A lysine flanked by methionines sits in a loop of the biotinyl-binding domain of pyruvate carboxylase 1 from Caenorhabditis elegans, the target here. In domains of this family, that lysine carries the biotin.

Target sequence: RALPGVRGHIGAPMPGDVLELKIKEGDKVTKKQPLFVLSAMKMEMVIDSPIAGTVKAIHAPQGTKCSAGDLVVEVE

Starting minibinder, 91 residues: GRHVERLELPGEDDPNRPIVVVVIRFRGVESVADLRRRLDVLHREFVRLGVRLNLLVDELDVRGLSPAERREARRAIRRFFDELERALRAQ

A model of the two together, with the target as the first chain:
């Protein structure tokens, strides 16, 4: 679950499967850096980081089936 | 990938209303109707989620479509972006 208004909480924008994580806990990321790929309805959606920071936690590892709004990656 | 369309809403640098940044690749589009169905679902989900959105369509795989169908598919994407922008601004 991504918390409203928390910029470092990057969630699934719609229901789908986490096809790929492009980062690991502890990685430093830049603004607009790809974080993970969500797969749904023959579409691949790459979710980019809205902020620069360090990957604090991964809450939905590869293969996880997400609902819209589920927290996937936390950046601080 | 090829950039097809970009949506970016005004006022995106609000620290209390973060922007969801999404790059989409449409795989294996079998018809314009198929594409419209996917776009309809995206519209509903993004509006329901109610987020500020920075959206880019990076790839539209229309190799199975005729030139006329490809043109119509691109128009459908443009219309989708226009309608989504309007819907999100109304919230």

The binder's first strand pairs with the target strand running from E44 to D48, while its first helix covers target P13 to P15 and M41 to M43, including the lysine, K42. Each round mutates the template, meaning the best design so far. All structures and binding changes are computed, not measured.

## Round 1: position 24

When I to M at position 24 is introduced, predicted binding is greatly weakened. The isoleucine, on the binder's first strand, rests against target M43 and M45, whereas methionine only grazes target E44 and M45. A compact, branched side chain probably fits this spot better.

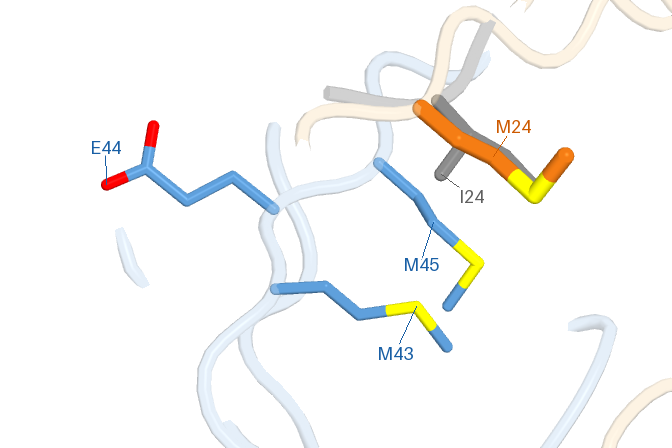
I to M at position 24 beside target M43, E44 and M45, with the old side chain gray, the new one orange and target residues blue. The close-ups each come from a single predicted structure, whose polar contacts are dashed; some don't hold up in repeat predictions, and the text doesn't count them.

## Round 2: positions 22 and 38

Once V to Y at position 22 and R to W at position 38 are introduced, the design becomes a much weaker binder in the model. In the template, strand residue V22 touches target P13 and M45, and helix residue R38 lies against target K42 and M43, hydrogen bonding to the K42 backbone. The variant cannot be placed reliably, so neither mutation can be singled out.

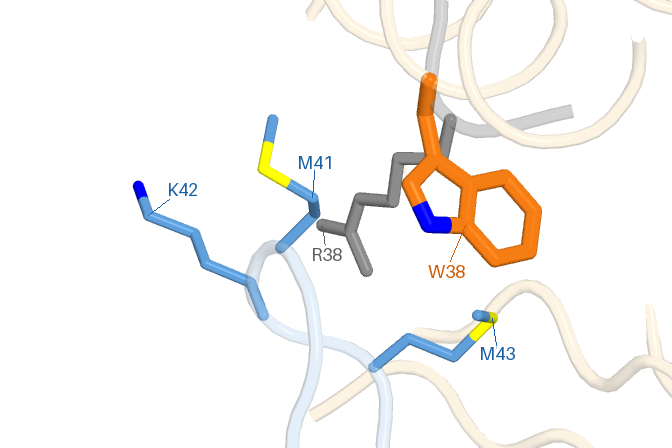
R to W at position 38, with target M41, K42 and M43.

## Round 3: position 18

If the binder undergoes P to Y at position 18, its complex is expected to form less readily. The loop proline contacts target G5 and R7; tyrosine instead meets target A2 and P4 and hydrogen bonds to the A2 backbone. Binder I24 also loses target M43, so the new contacts may come at a cost to the central interface.

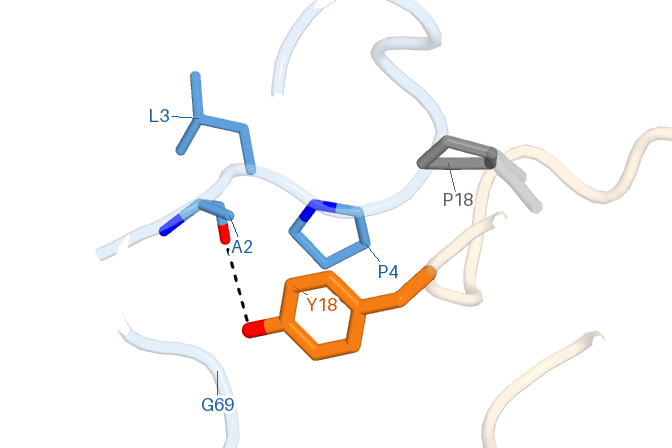
P to Y at position 18 near target A2, L3, P4 and G69, with the old binder laid onto the new pose.

## Round 4: position 27

With R to P at position 27, predicted binding trails far behind the template's. This loop arginine makes a backbone hydrogen bond with target K42 and a salt bridge with target E44. Proline merely brushes target K42 and M43, and its lack of both an amide hydrogen and a charge plausibly explains the loss.

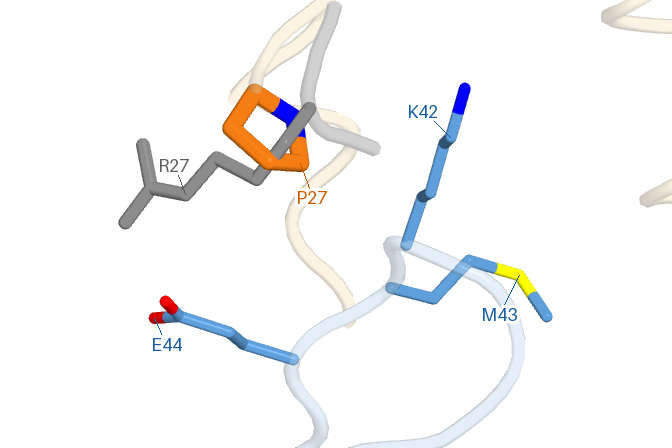
R to P at position 27, with target K42, M43 and E44.

## Round 5: position 45

E to D at position 45 gives a binder predicted to be looser than the template. From the helix, glutamate reaches target M14 and P15, while the shorter aspartate reaches only M14. The lost contact need not be the cause: a negative charge held closer to this nonpolar patch may matter more.

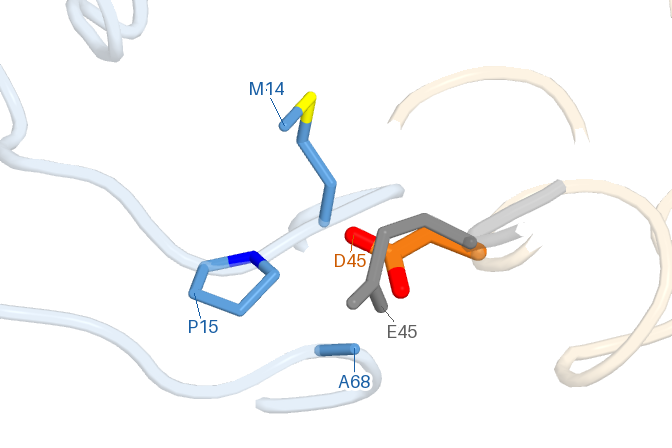
E to D at position 45, with target M14, P15 and A68.

## Round 6: positions 16 and 38

When N to S at position 16 and R to W at position 38 are introduced, modelled binding is sharply weakened. Binder N16 only skims target G5, and the variant has no dependable placement. Suspicion falls on the tryptophan, shared with round 2, although it is not tested alone.

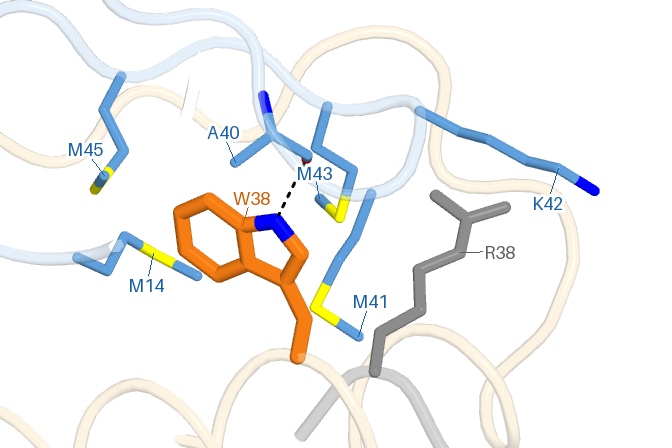
R to W at position 38, with target M14, A40 to M43, and M45.

## Round 7: positions 25 and 49

Once R to Y at position 25 and L to W at position 49 are introduced, the binder is predicted to be weaker. Tyrosine keeps the strand's backbone bond to target E44 and adds contact with target E44 and V46. On the helix, tryptophan meets target A68 in place of leucine's partner, target P13. Poorer coverage of that proline could contribute, but the mutations' effects cannot be separated.

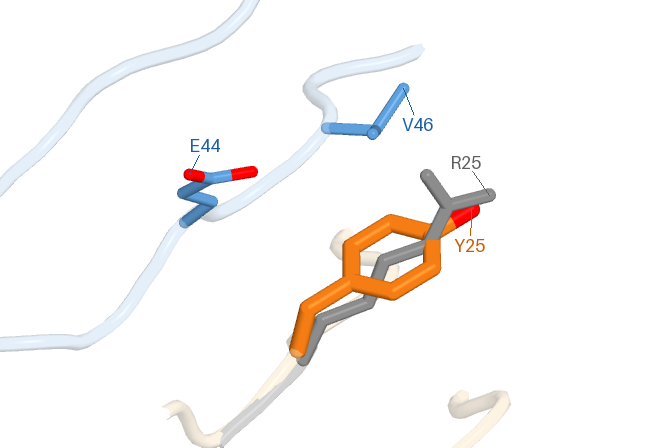
R to Y at position 25, with target E44 and V46.

## Round 8: positions 15 and 24

If the binder undergoes P to W at position 15 and I to N at position 24, its complex is expected to form far less readily. The binder's P15 lies at the fringe, near target G5 and R7, and the variant's pose is uncertain. Given round 1, a likely cause is the loss of isoleucine against target M43 and M45, which are poor partners for a polar amide.

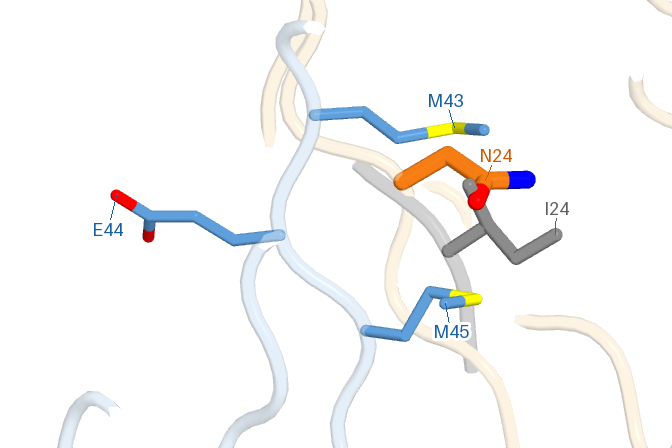
I to N at position 24, with target M43, E44 and M45.

## Round 9: positions 13 and 38

With D to I at position 13 and R to D at position 38, computed binding falls far short of the template's. Neither residue at position 13 holds a steady target contact. Aspartate at 38 just grazes target M41, and binder R27 loses its backbone bond to target K42. Although an acid might seem a better neighbour for lysine, arginine's reach and hydrogen bonding appear to count for more.

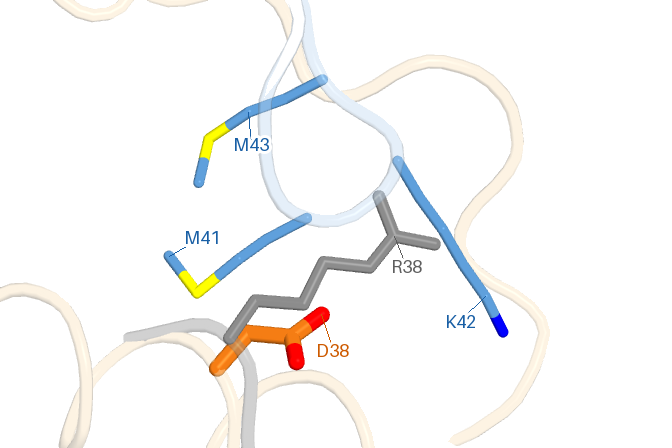
R to D at position 38, with target M41, K42 and M43.

## Round 10: position 23

V to T at position 23 gives a binder predicted to be much tighter, and it becomes the template. Both residues pair with target V46 through the backbone, so the contacts do not explain the gain. Threonine keeps the branching that favours a strand, and its hydroxyl may suit a partly exposed position.

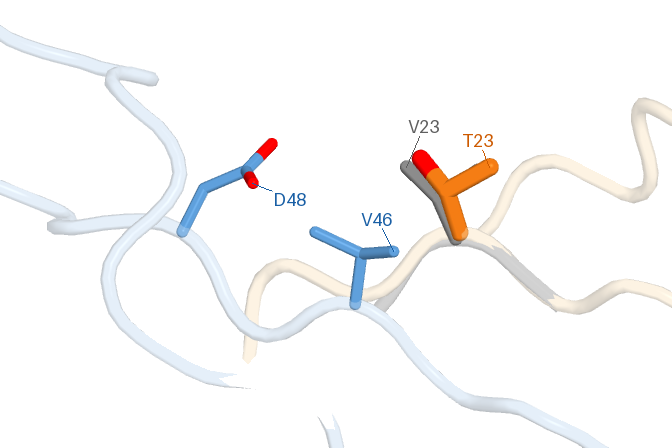
V to T at position 23, with target V46 and D48.

## Round 11: position 54

When N to K at position 54 is introduced into the new template, predicted binding is weakened. The asparagine, on the binder's second strand, scarcely meets target K32. Lysine puts another positive charge close to it, which suggests repulsion.

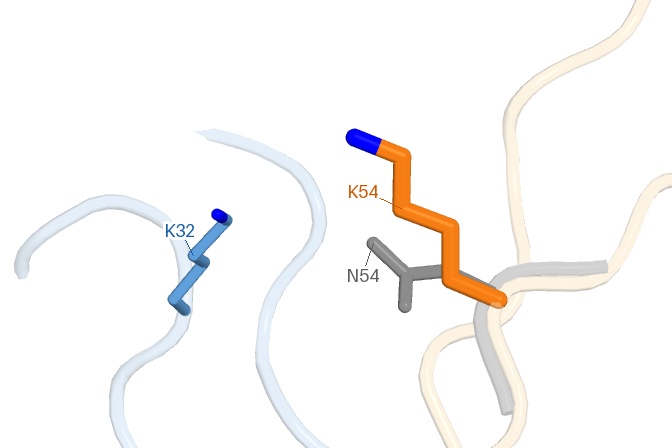
N to K at position 54, with target K32.

## Round 12: position 16

Once N to D at position 16 is introduced, the modelled binder is neither tighter nor weaker, and the template stays. This loop position trades a glancing contact with target P4 for one with target G5. Binder D13 gains salt bridges to target R7 and K31, without evident benefit.

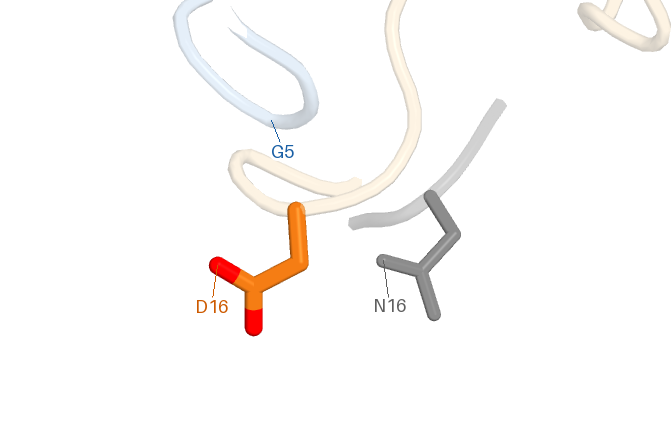
N to D at position 16 near target G5, with the old binder laid onto the new pose.

## Round 13: position 21

If the binder undergoes V to P at position 21, its complex is expected to form more readily, and the mutation joins T23 in the template. Proline keeps the backbone bond to target D48, presumably through its carbonyl, and adds contact with target K32. Nearby, binder P18 settles against target P50 and I51, and binder P15 hydrogen bonds to target R7. The ring may stiffen this end of the strand in a useful shape.

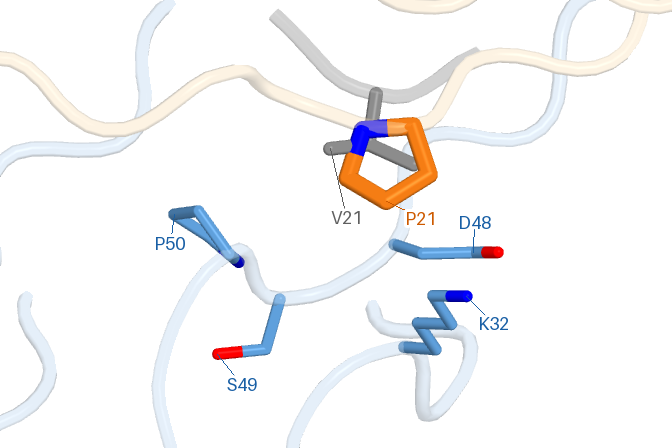
V to P at position 21, with target K32, D48, S49 and P50.

## Round 14: position 20

With V to L at position 20, predicted binding resembles the template's, and the mutation is not kept. The longer strand residue retains target P50 and reaches target I47. Binder P18 loses target I51, however, which may offset the added contact.

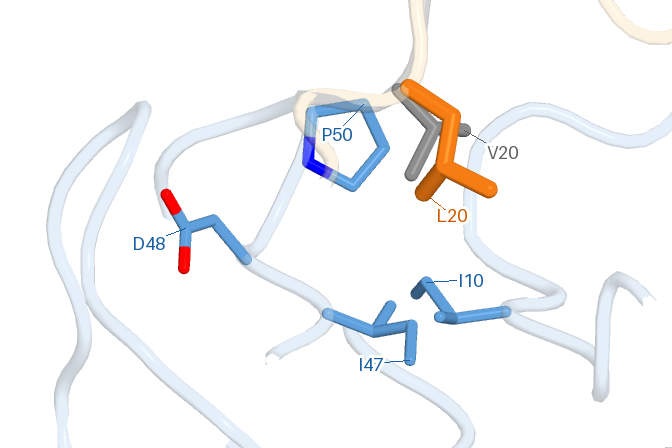
V to L at position 20, with target I10, I47, D48 and P50.

## Round 15: positions 38 and 45

R to W at position 38 with E to L at position 45 gives a binder predicted to be far looser. Leucine preserves the contacts with target M14 and P15. Tryptophan leans on target M41, abandoning target K42 and M43, and binder R27 loses its backbone bond to that lysine. This again implicates position 38 without isolating it.

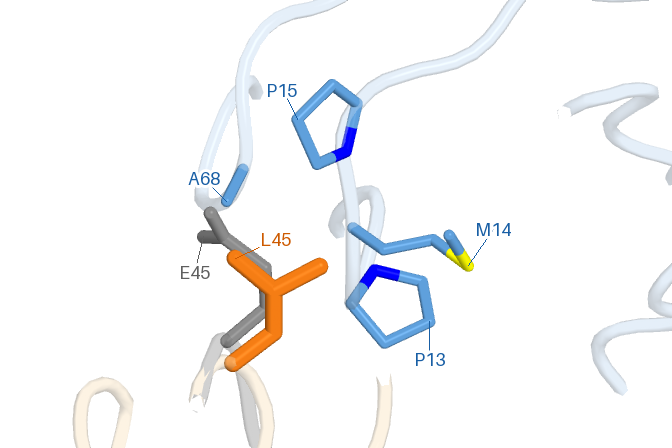
E to L at position 45, with target P13, M14, P15 and A68.

## Round 16: position 42

When L to M at position 42 is introduced, computed binding is essentially unchanged, and the template stands. The helix leucine touches target M14, M43 and M45, and methionine keeps M14 and M43. Either nonpolar side chain seems adequate for this patch.

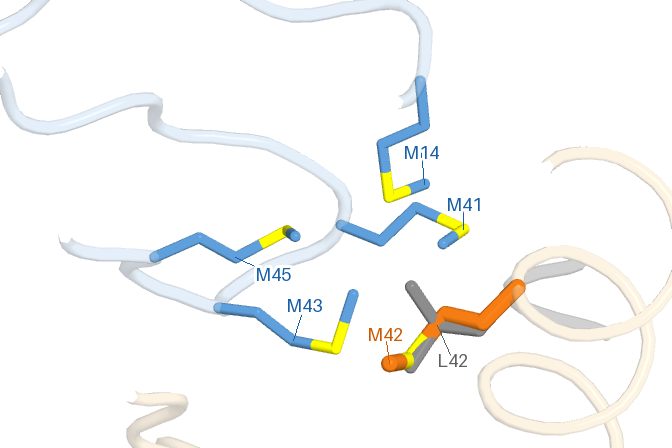
L to M at position 42, with target M14, M41, M43 and M45.

## Round 17: positions 20 and 45

Once V to L at position 20 and E to N at position 45 are introduced, the binder is predicted to be slightly tighter, and both are kept. Binder L20 and V22 reach target I47, and binder I24 regains target M43, lost in round 13. Asparagine, like aspartate earlier, touches target M14 without P15, hinting that charge mattered more than length in round 5. Leucine alone made little difference, so the small gain may come from asparagine or from the combination.

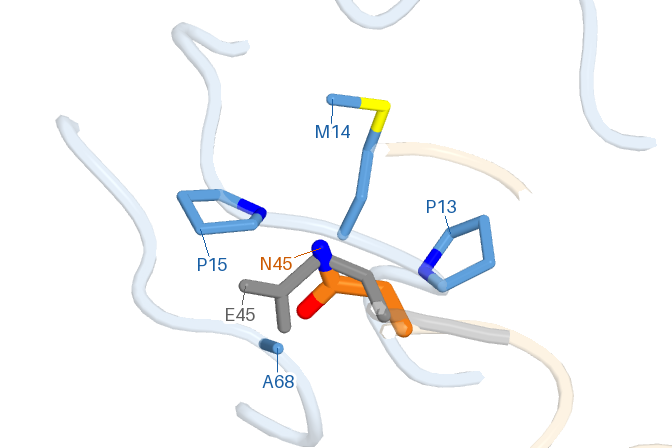
E to N at position 45, with target P13, M14, P15 and A68.

## The resulting design

The best design comes from round 17 and carries V to L at position 20, V to P at position 21, V to T at position 23 and E to N at position 45. It is predicted to bind far better than the start, with a confidently modelled interface.

Final sequence: GRHVERLELPGEDDPNRPILPVTIRFRGVESVADLRRRLDVLHRNFVRLGVRLNLLVDELDVRGLSPAERREARRAIRRFFDELERALRAQ

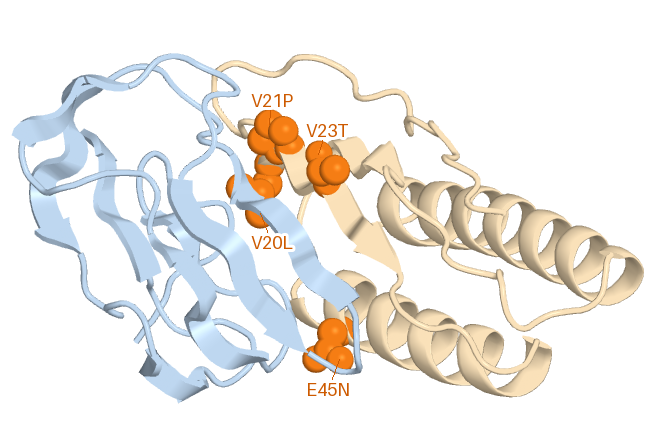
The whole final complex, with the target pale blue, the binder pale orange and side chains that differ from the start as orange spheres.

## What the target wants

The predictions favour a binder strand whose positions 21, 23 and 25 pair with the backbone of target D48, V46 and E44. Threonine at 23 brings the largest predicted gain, and proline at 21 adds to it. Nonpolar side chains line the interface: binder I24 and F26 against the target's methionines, leucine or methionine at 42, valine or leucine at 20, and binder F46 and L49 over target P13. Around target K42, the model favours arginines at binder positions 27 and 38, which hydrogen bond to its backbone while binder E30 supplies a salt bridge. Position 45 accepts glutamate or, alongside L20, neutral asparagine.

The predictions disfavour methionine at 24, proline at 27, tyrosine at 18, aspartate at 45 and lysine at 54, next to target K32. Every variant that replaces binder I24 or R38 is predicted to bind far worse, though R38 is only ever changed alongside another residue. Extra salt bridges from the binder's outlying loop bring no clear predicted benefit.